The starting design was a 112-residue nanobody (VHH) directed at a YbbR-like domain-containing protein from Clostridia.

Target sequence: MEKVMVSAPPGVHVVTPVVEPAEVLVSGPESILENVQSAHVEVDTGGAQENFVHILPVVGSGNSLDDKYQIMVSPSMAKVFIPVVMGGFEKRVPVEVVLTGAPAAGYEMKRVVVQPQEIRIFGYRDMLNSINHLSTYPVNISGKDRSFTTSAGIKIPASVDTETVAVNVFVDVKQK

Starting binder sequence: EVQLVESGGGLVQAGGSLRLSCVASGITLINRGMAWYRQPPGNERDWVATIARSRTGYADSVKGRFTVSRDNAKNTLYLQMNSLEPEDTATYYCWDADTEIWGQGTLVTVSS

This is the structural model for those sequences.
């Protein structure tokens, strides 16, 4: 597995890009694989005043890699998000799950798990310093009589961008 | 004063499509975190979709069928709903994350 690196033209102000997937499988002849140092996505933002969101090909790279015909990369495409209009700062904050409702009679909620537990936010330093967590949109547990997993959107202030806009939430519900 | 006004709801048969609109006044929608919620009859509001700058997210129950977008020139948020199912029956609300203001809602009824 190789980490996906992003390369951009000089002079572009870029925080650490968000890449999905973050790792890819590189396969091929052993003699050629010995020269593989990374996988990368070539990016040209073109000086855009908006965030960059594209699906781009992933290629292998290394000291002697001129022969891309012998290397397989899986997945061969990655989605790249680059917040190019932000002030160049990033911060990792926890995600707080907001619940509404109550489980079915005779049942209780044991715990809530969110994945990812933290996400990166992007923006100007003063704005990031004022944000210590982000909250989900409420997850409704009314009438639940068993554990479940769901997606939940994140409430995102206009002043920042985020690594992702939704999270996965597991709610553990058991009989009392 | 910030106002959000939804429209485009109605009665539609299963498998049909509708496009909902949310027109904003008192704020400019460009780059704002906005969401669609729905409230099925007799239930609480459930998150449906989010748009934040250039990124979008969807509840599992609507992925691949619903698309959120915005038109900055018209200051309008959209929800395109395709392949509608009876369980999509609900009042749909738009919501602004910064002001936490709801619209009045627009009713969508999907018949079998």
């Amino acid at each position: 597995m190789e980490k996906v690196m992003v390369s951009a033209p000089p002079g572009v102000h870029v925080v650490t890009p968000v890449v999905e997937p973050a790792e890819v499988l590189v396969s091929g002849p052993e003699s050629i694989l010995e020269n593989v140092q990374s996988a990368h996505v070539e990016v040209d933002t073109g000086g855009a005043q908006e965030n960059f969101v594209h699906i781009l090909p992933v290629v292998g790279s290394g000291n002697s890699l001129d022969d891309k015909y012998q290397i397989m990369v899986s997945p061969s495409m990655a989605k790249v998000f680059i917040p190019v209009v932000m002030g160049g700062f990033e911060k990792r904050v926890p995600v707080e799950v907001v619940l509404t409702g109550a489980p079915a009679a005779g049942y209780e909620m044991k715990r809530v798990v969110v994945q990812p537990q933290e996400i990166r936010i992007f923006g100007y330093r003063d704005m990031l310093n004022s944000i210590n967590h982000l909250s989900t949109y409420p997850v409704n547990i009314s009438g639940k009589d068993r554990s479940f997993t769901t997606s939940a959107g994140i409430k995102i202030p206009a002043s920042v961008d985020t690594e992702t806009v939704a999270v996965n939430v597991f709610v553990d519900v058991k009989q009392k | 004063e910030v106002q959000l006004v939804e429209s485009g709801g109605g009665l539609v048969q299963a498998g049909g499509s509708l496009r909902l609109s949310c027109v904003a006044s008192g704020i400019t929608l460009i780059n704002r975190g906005m969401a669609w919620y729905r409230q099925p009859p007799g239930n609480e509001r459930d998150w449906v979709a989010t748009i934040a700058r250039s990124r979008t997210g969807y509840a599992d129950s609507v992925k691949g069928r619903f698309t959120v977008s915005r038109d900055n020139a018209k200051n309008t948020l959209y929800l395109q709903m395709n392949s509608l199912e009876p369980e999509d029956t609900a009042t749909y609300y738009c919501w602004d994350a910064d002001t936490e203001i709801w619209g009045q809602g627009t009713l969508v009824t999907v018949s079998s």

All structures and binding outcomes here were predicted by computer, and none was measured. Numbering runs sequentially along each chain and follows no antibody scheme.

The binder sat on the target using its framework as well as its CDR loops. Its A35, Y37, W47, T50 and W95 gathered around target Y137, while W47 also lay across target S151 to G153 and binder D60 hydrogen-bonded to target S151. Binder A52, R53, R55 and D98 met the target loop running from I156 to E163, where R53 formed a salt bridge with target D161. Each design was made from the best one so far, called the parent sequence.

G33R replaced a CDR1 glycine that only grazed target I156. When binding was modelled, the result was a loss relative to the parent sequence. The variant had no reliable pose, but a long, charged side chain may have lacked room beside the target loop.

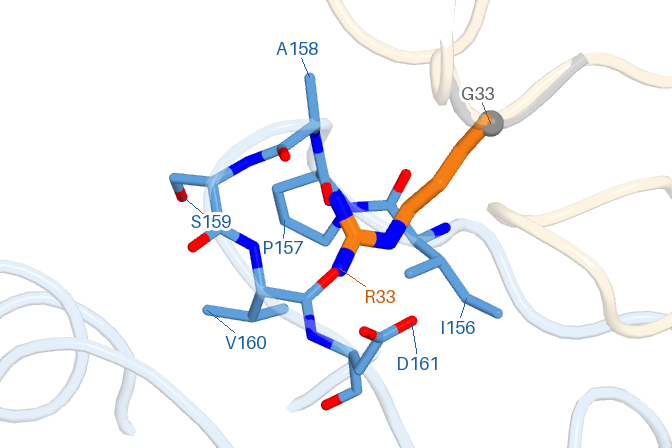
G33R laid onto the earlier pose near target I156 to D161, with the old side chain gray, the new one orange and target residues blue. In every panel, a dashed line is a polar contact in that particular model; some don't hold up in repeat predictions, and the text doesn't count them.

R55I changed a CDR2 arginine that rested on target F81 and hydrogen-bonded to the backbone of target E163. Compared with the parent sequence, this design showed a loss of predicted affinity. Its placement was uncertain, though isoleucine's inability to make that side-chain hydrogen bond offered a plausible reason.

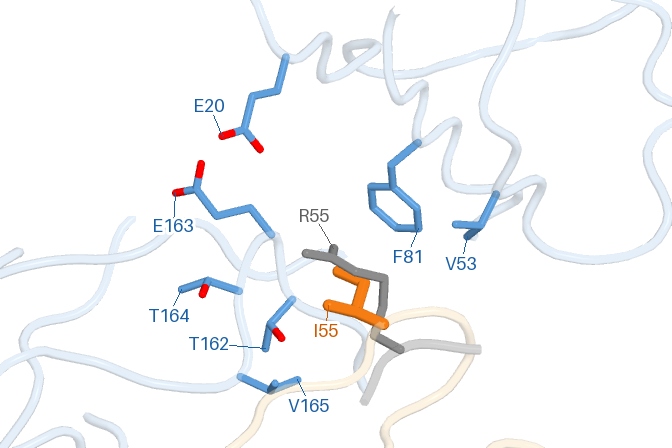
R55I with target F81 and T162 to V165.

D98N altered a CDR3 aspartate that lay against target P157 and A158 and hydrogen-bonded to the latter's backbone. Carrying it, the binder was expected to attach less firmly. No dependable pose emerged. Since asparagine is nearly the same size, the carboxylate itself may have mattered.

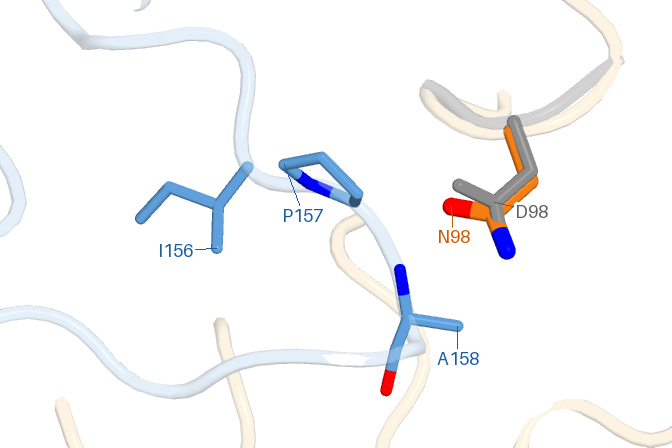
D98N laid onto the earlier pose beside target I156, P157 and A158.

D98R put a long, positive side chain in place of the same aspartate at target P157 and A158. Predicted binding was weaker than for the parent sequence, and the new contacts could not be assigned. Arginine's side chain donates hydrogen bonds, so it probably could not stand in for an acceptor.

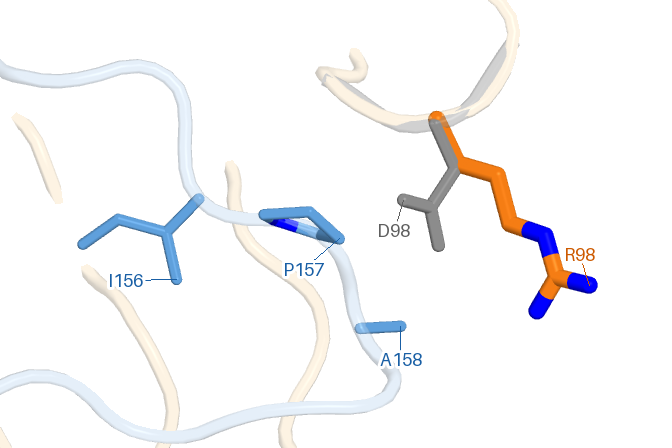
D98R overlaid on the earlier pose near target I156 to A158.

D98M exchanged that aspartate, with its bond to target A158, for a flexible, nonpolar residue. In the modelled complex, the variant bound less favorably than the parent sequence. It could not be placed with confidence, but hydrophobic contact apparently did not make up for the polar one.

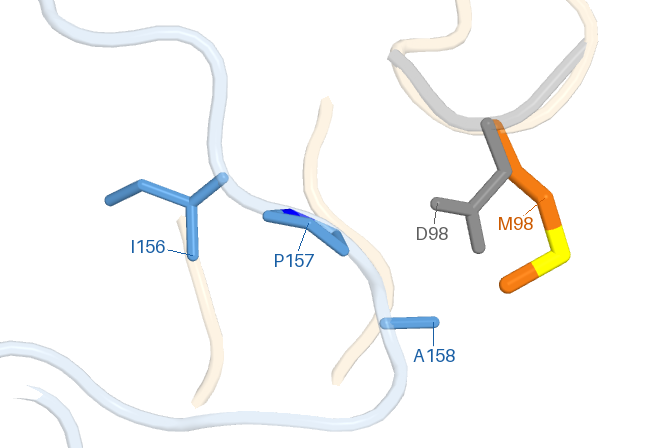
D98M laid onto the earlier pose with target I156 to A158.

D98Y brought an aromatic ring to the aspartate's place against target P157 and A158. The computed result was a loss of binding relative to the parent sequence, with no settled pose. Taken together, these varied replacements suggested that a short, acidic side chain suited this edge of the loop.

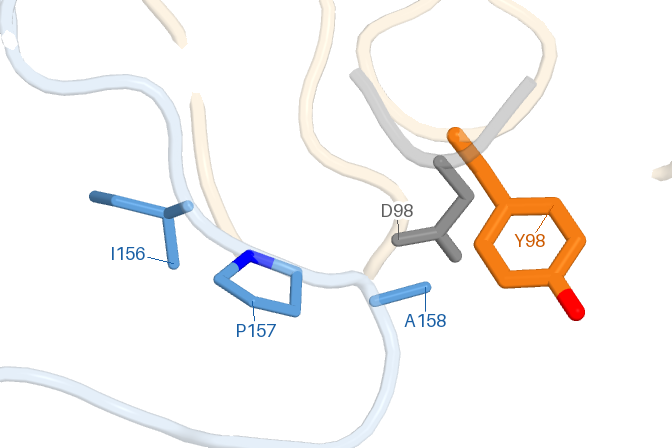
D98Y beside target I156, P157 and A158.

T50A trimmed a CDR2 threonine that pressed against target Y137. This design showed lower predicted affinity than the parent sequence. Its geometry was unresolved, although removing a methyl and a hydroxyl group could have left the tyrosine less well supported.

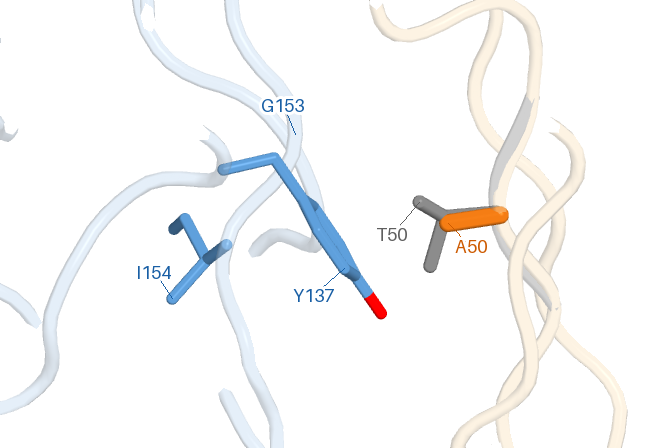
T50A overlaid on the earlier pose with target Y137, G153 and I154.

A52H enlarged a CDR2 alanine in contact with target I156. Carrying it, the binder was predicted to attach far more firmly, and this design became the parent sequence. H52 kept the I156 contact and hydrogen-bonded to the backbone of target P157 and V160. Binder T50 gained a hydrogen bond to target Y137 and contact with target V165, while binder R53 gained a bond to the backbone of target V160. The histidine ring probably supplied both the reach and the polar atoms to hold the loop's exposed main chain.

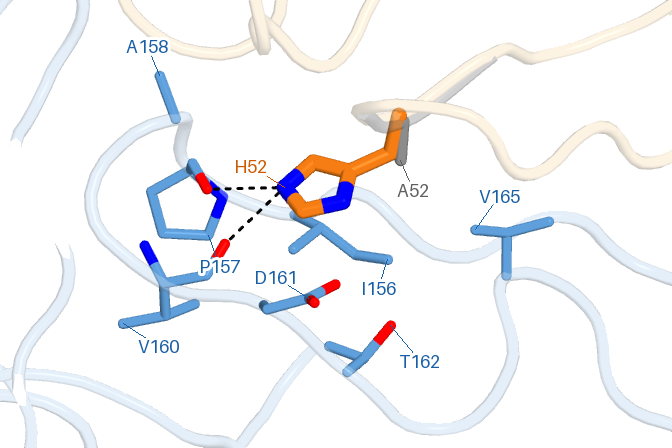
A52H, with the old binder laid onto the new pose, near target I156, P157 and V160.

H52V replaced that histidine, which touched target I156 and bonded to target P157 and V160. With valine in place, predicted binding was far weaker than for the parent sequence. No trustworthy pose was found. Like alanine, valine has no polar side-chain atoms, which supported the idea that packing alone was insufficient here.

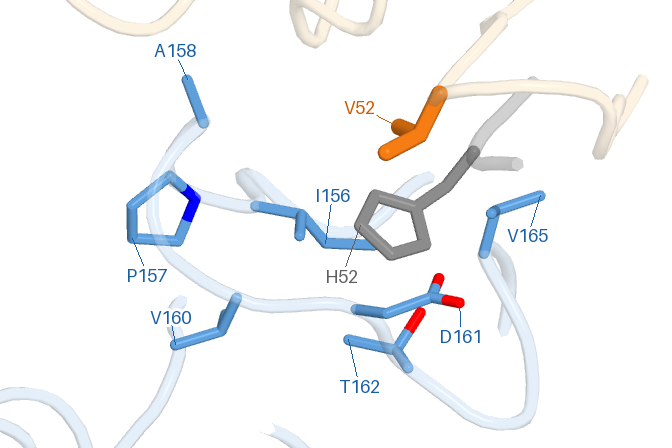
H52V with target I156, P157 and V160.

G33V added a branched side chain where glycine now brushed target Y137 and I156. In the modelled complex, the variant bound far less favorably than the parent sequence. Its orientation was uncertain, but crowding, or strain in a backbone shape suited to glycine, could explain both this result and that of G33R.

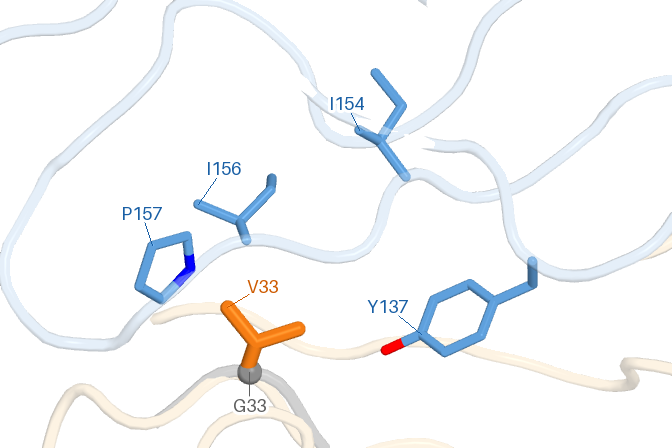
G33V laid onto the earlier pose near target Y137, I154, I156 and P157.

R55S shortened an arginine that, in this parent, hydrogen-bonded to the backbone of target T162 and lay along target E163 and V165. The predicted result was a large loss of binding. Serine retained only the V165 contact. Binder W47 gained contact with target S151, but binder T50 lost its bond to target Y137 and its contact with target V165, and binder D98 came away from target P157. As with isoleucine, the replacement seemed to lack arginine's combination of length and hydrogen-bond donors.

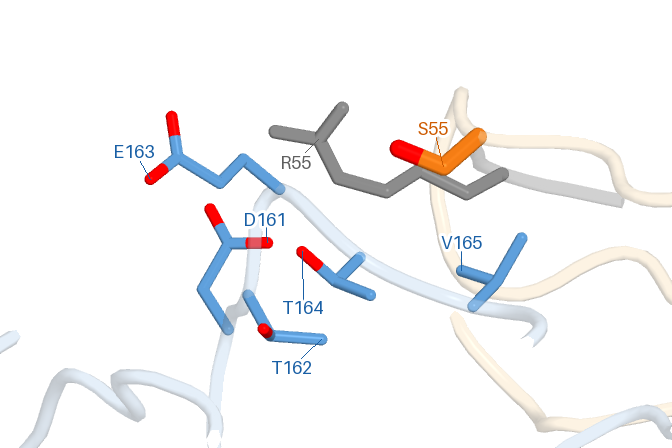
R55S beside target D161 to V165.

R53L changed a CDR2 arginine that bonded to the backbone of target A158 and V160 and leaned on target D161. Compared with the parent sequence, the design showed a loss of computed affinity. Leucine kept only the D161 contact, and binder T50 and D98 lost the same interactions as in R55S. New salt bridges, from binder R55 to target D161 and binder E100 to target K155, apparently did not compensate.

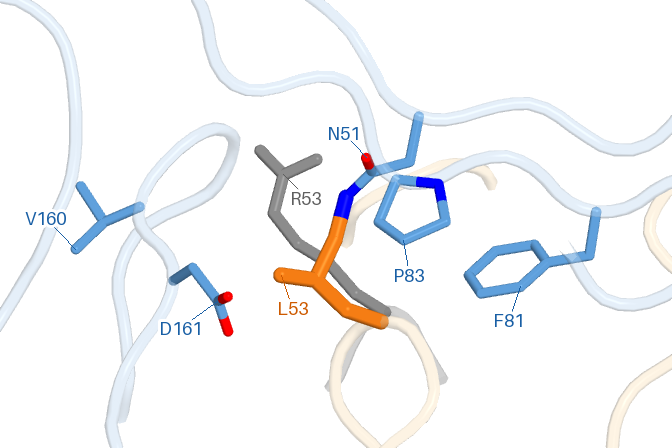
R53L, with the old binder laid onto the new pose, near target F81, V160 and D161.

R53F put a ring in place of the same arginine at target A158, V160 and D161. Carrying it, the binder was expected to attach less firmly. Phenylalanine reached target V15, V84, M86 and D161, and binder S54 gained a hydrogen bond to target T16. However, the arginine's backbone bonds disappeared, as did the bonds from binder H52 to target P157 and binder T50 to target Y137. Both replacements suggested that hydrogen bonding to the loop was worth more here than hydrophobic contact.

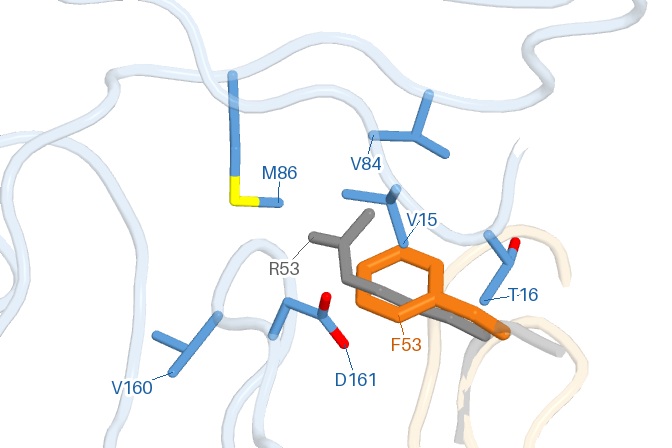
R53F, with the old binder laid onto the new pose, among target V15, T16, V84, M86 and D161.

G57A added a methyl group to a CDR2 glycine that lightly touched target V165. With it in place, predicted binding was stronger, and the design became the parent sequence. Alanine made only glancing contact with target G153, V165 and A166. Binder R55 gained a salt bridge to target D161, while binder T50 lost contact with target V165. These shifts did not clearly explain the gain, though alanine may have filled a small gap or steadied the backbone.

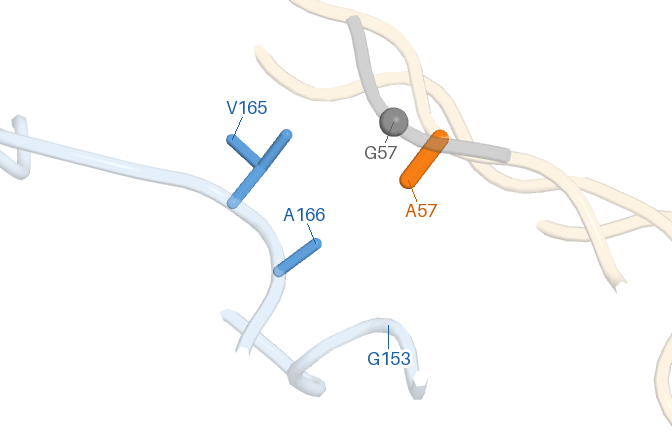
G57A with target G153, V165 and A166.

A97V enlarged a CDR3 alanine that scarcely reached target Y137 and I156. In the modelled complex, the variant bound more favorably than the parent sequence, and it was carried forward. Valine settled against target K155 and I156, probably filling spare room with nonpolar surface. The gain came despite losing the salt bridge from binder R55 to target D161 and a contact between binder D60 and target T150.

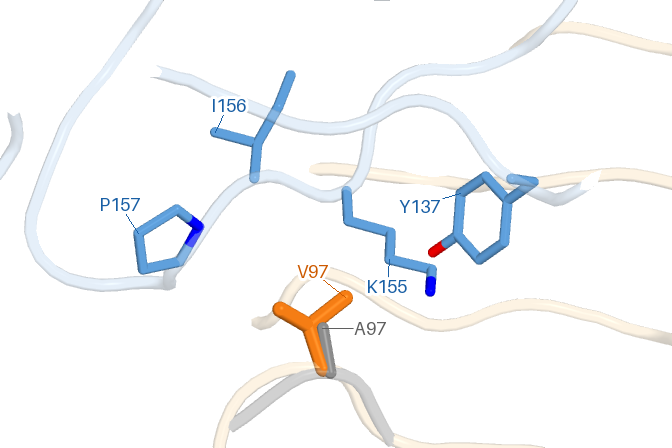
A97V, with the old binder laid onto the new pose, near target Y137, K155 and I156.

Y58N replaced a CDR2 tyrosine in marginal contact with target S151. Predicted binding came out about level with the parent sequence, which was retained. Asparagine skimmed the same residue, suggesting that the ring had contributed little to the interface.

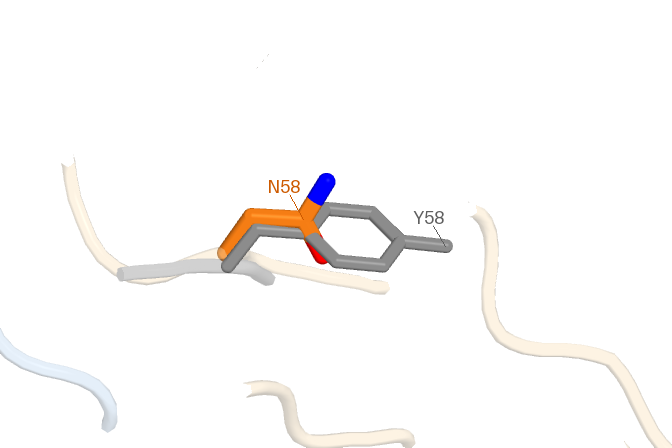
Y58N, with no target residue close enough to be drawn.

A35L lengthened a CDR1 alanine that sat against target Y137. Compared with the parent sequence, the design showed a large loss of predicted affinity. Leucine made no consistent target contact. Binder Y37 left target P138, and the hydrogen bonds from binder D46 to target N140 and binder T50 to target Y137 were lost, although contacts formed with target S151 and A158. The extra bulk probably disturbed the seating around the target tyrosine.

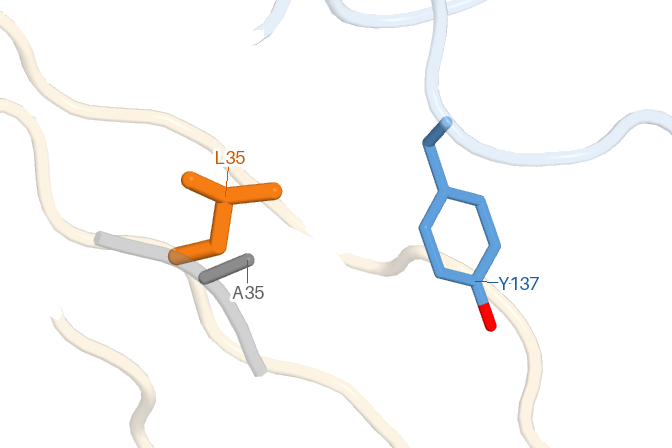
A35L beside target Y137.

G33F placed an aromatic side chain where glycine just touched target I156. Carrying it, the binder was predicted to attach far less firmly, and no reliable pose was obtained. Charged, branched and aromatic replacements had all fared worse, consistent with a need for glycine's small size or backbone freedom.

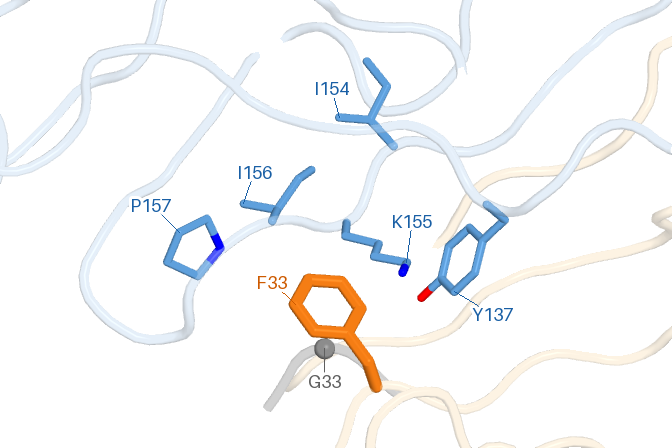
G33F with target Y137 and I154 to P157.

The best design overall was A52H + G57A + A97V. It had a confidently modelled interface and was predicted to bind far better than the starting design.

Final binder sequence: EVQLVESGGGLVQAGGSLRLSCVASGITLINRGMAWYRQPPGNERDWVATIHRSRTAYADSVKGRFTVSRDNAKNTLYLQMNSLEPEDTATYYCWDVDTEIWGQGTLVTVSS

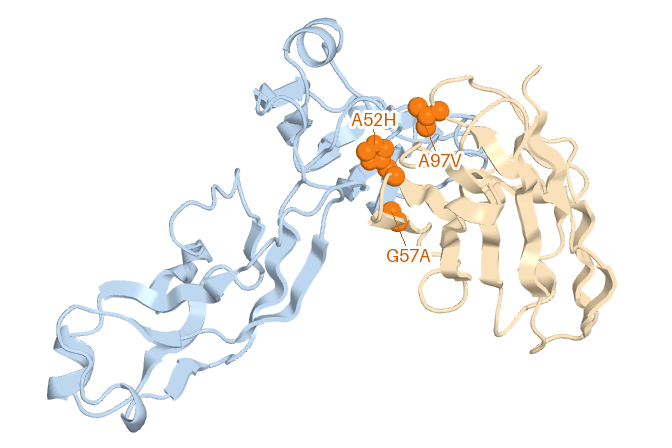
The whole final complex, with the target pale blue, the binder pale orange and the side chains that differ from the start as orange spheres.

The predictions favored a binder that cradled target Y137 and hydrogen-bonded to the backbone of the target loop from P157 to E163. Around the tyrosine, this meant a small residue at binder position 35 and threonine at 50, alongside the aromatic Y37, W47 and W95, which were never varied. Along the loop, it meant polar side chains of suitable reach on the binder: histidine at 52, which brought the largest predicted gain, arginine at 53 and 55, and aspartate at 98. Modest nonpolar additions, alanine at 57 and valine at 97, were also favored, while position 58 tolerated asparagine. The predictions argued against adding a side chain at 33, adding bulk at 35, or giving up hydrogen bonds to the loop backbone, even when new salt bridges or hydrophobic contacts appeared in return.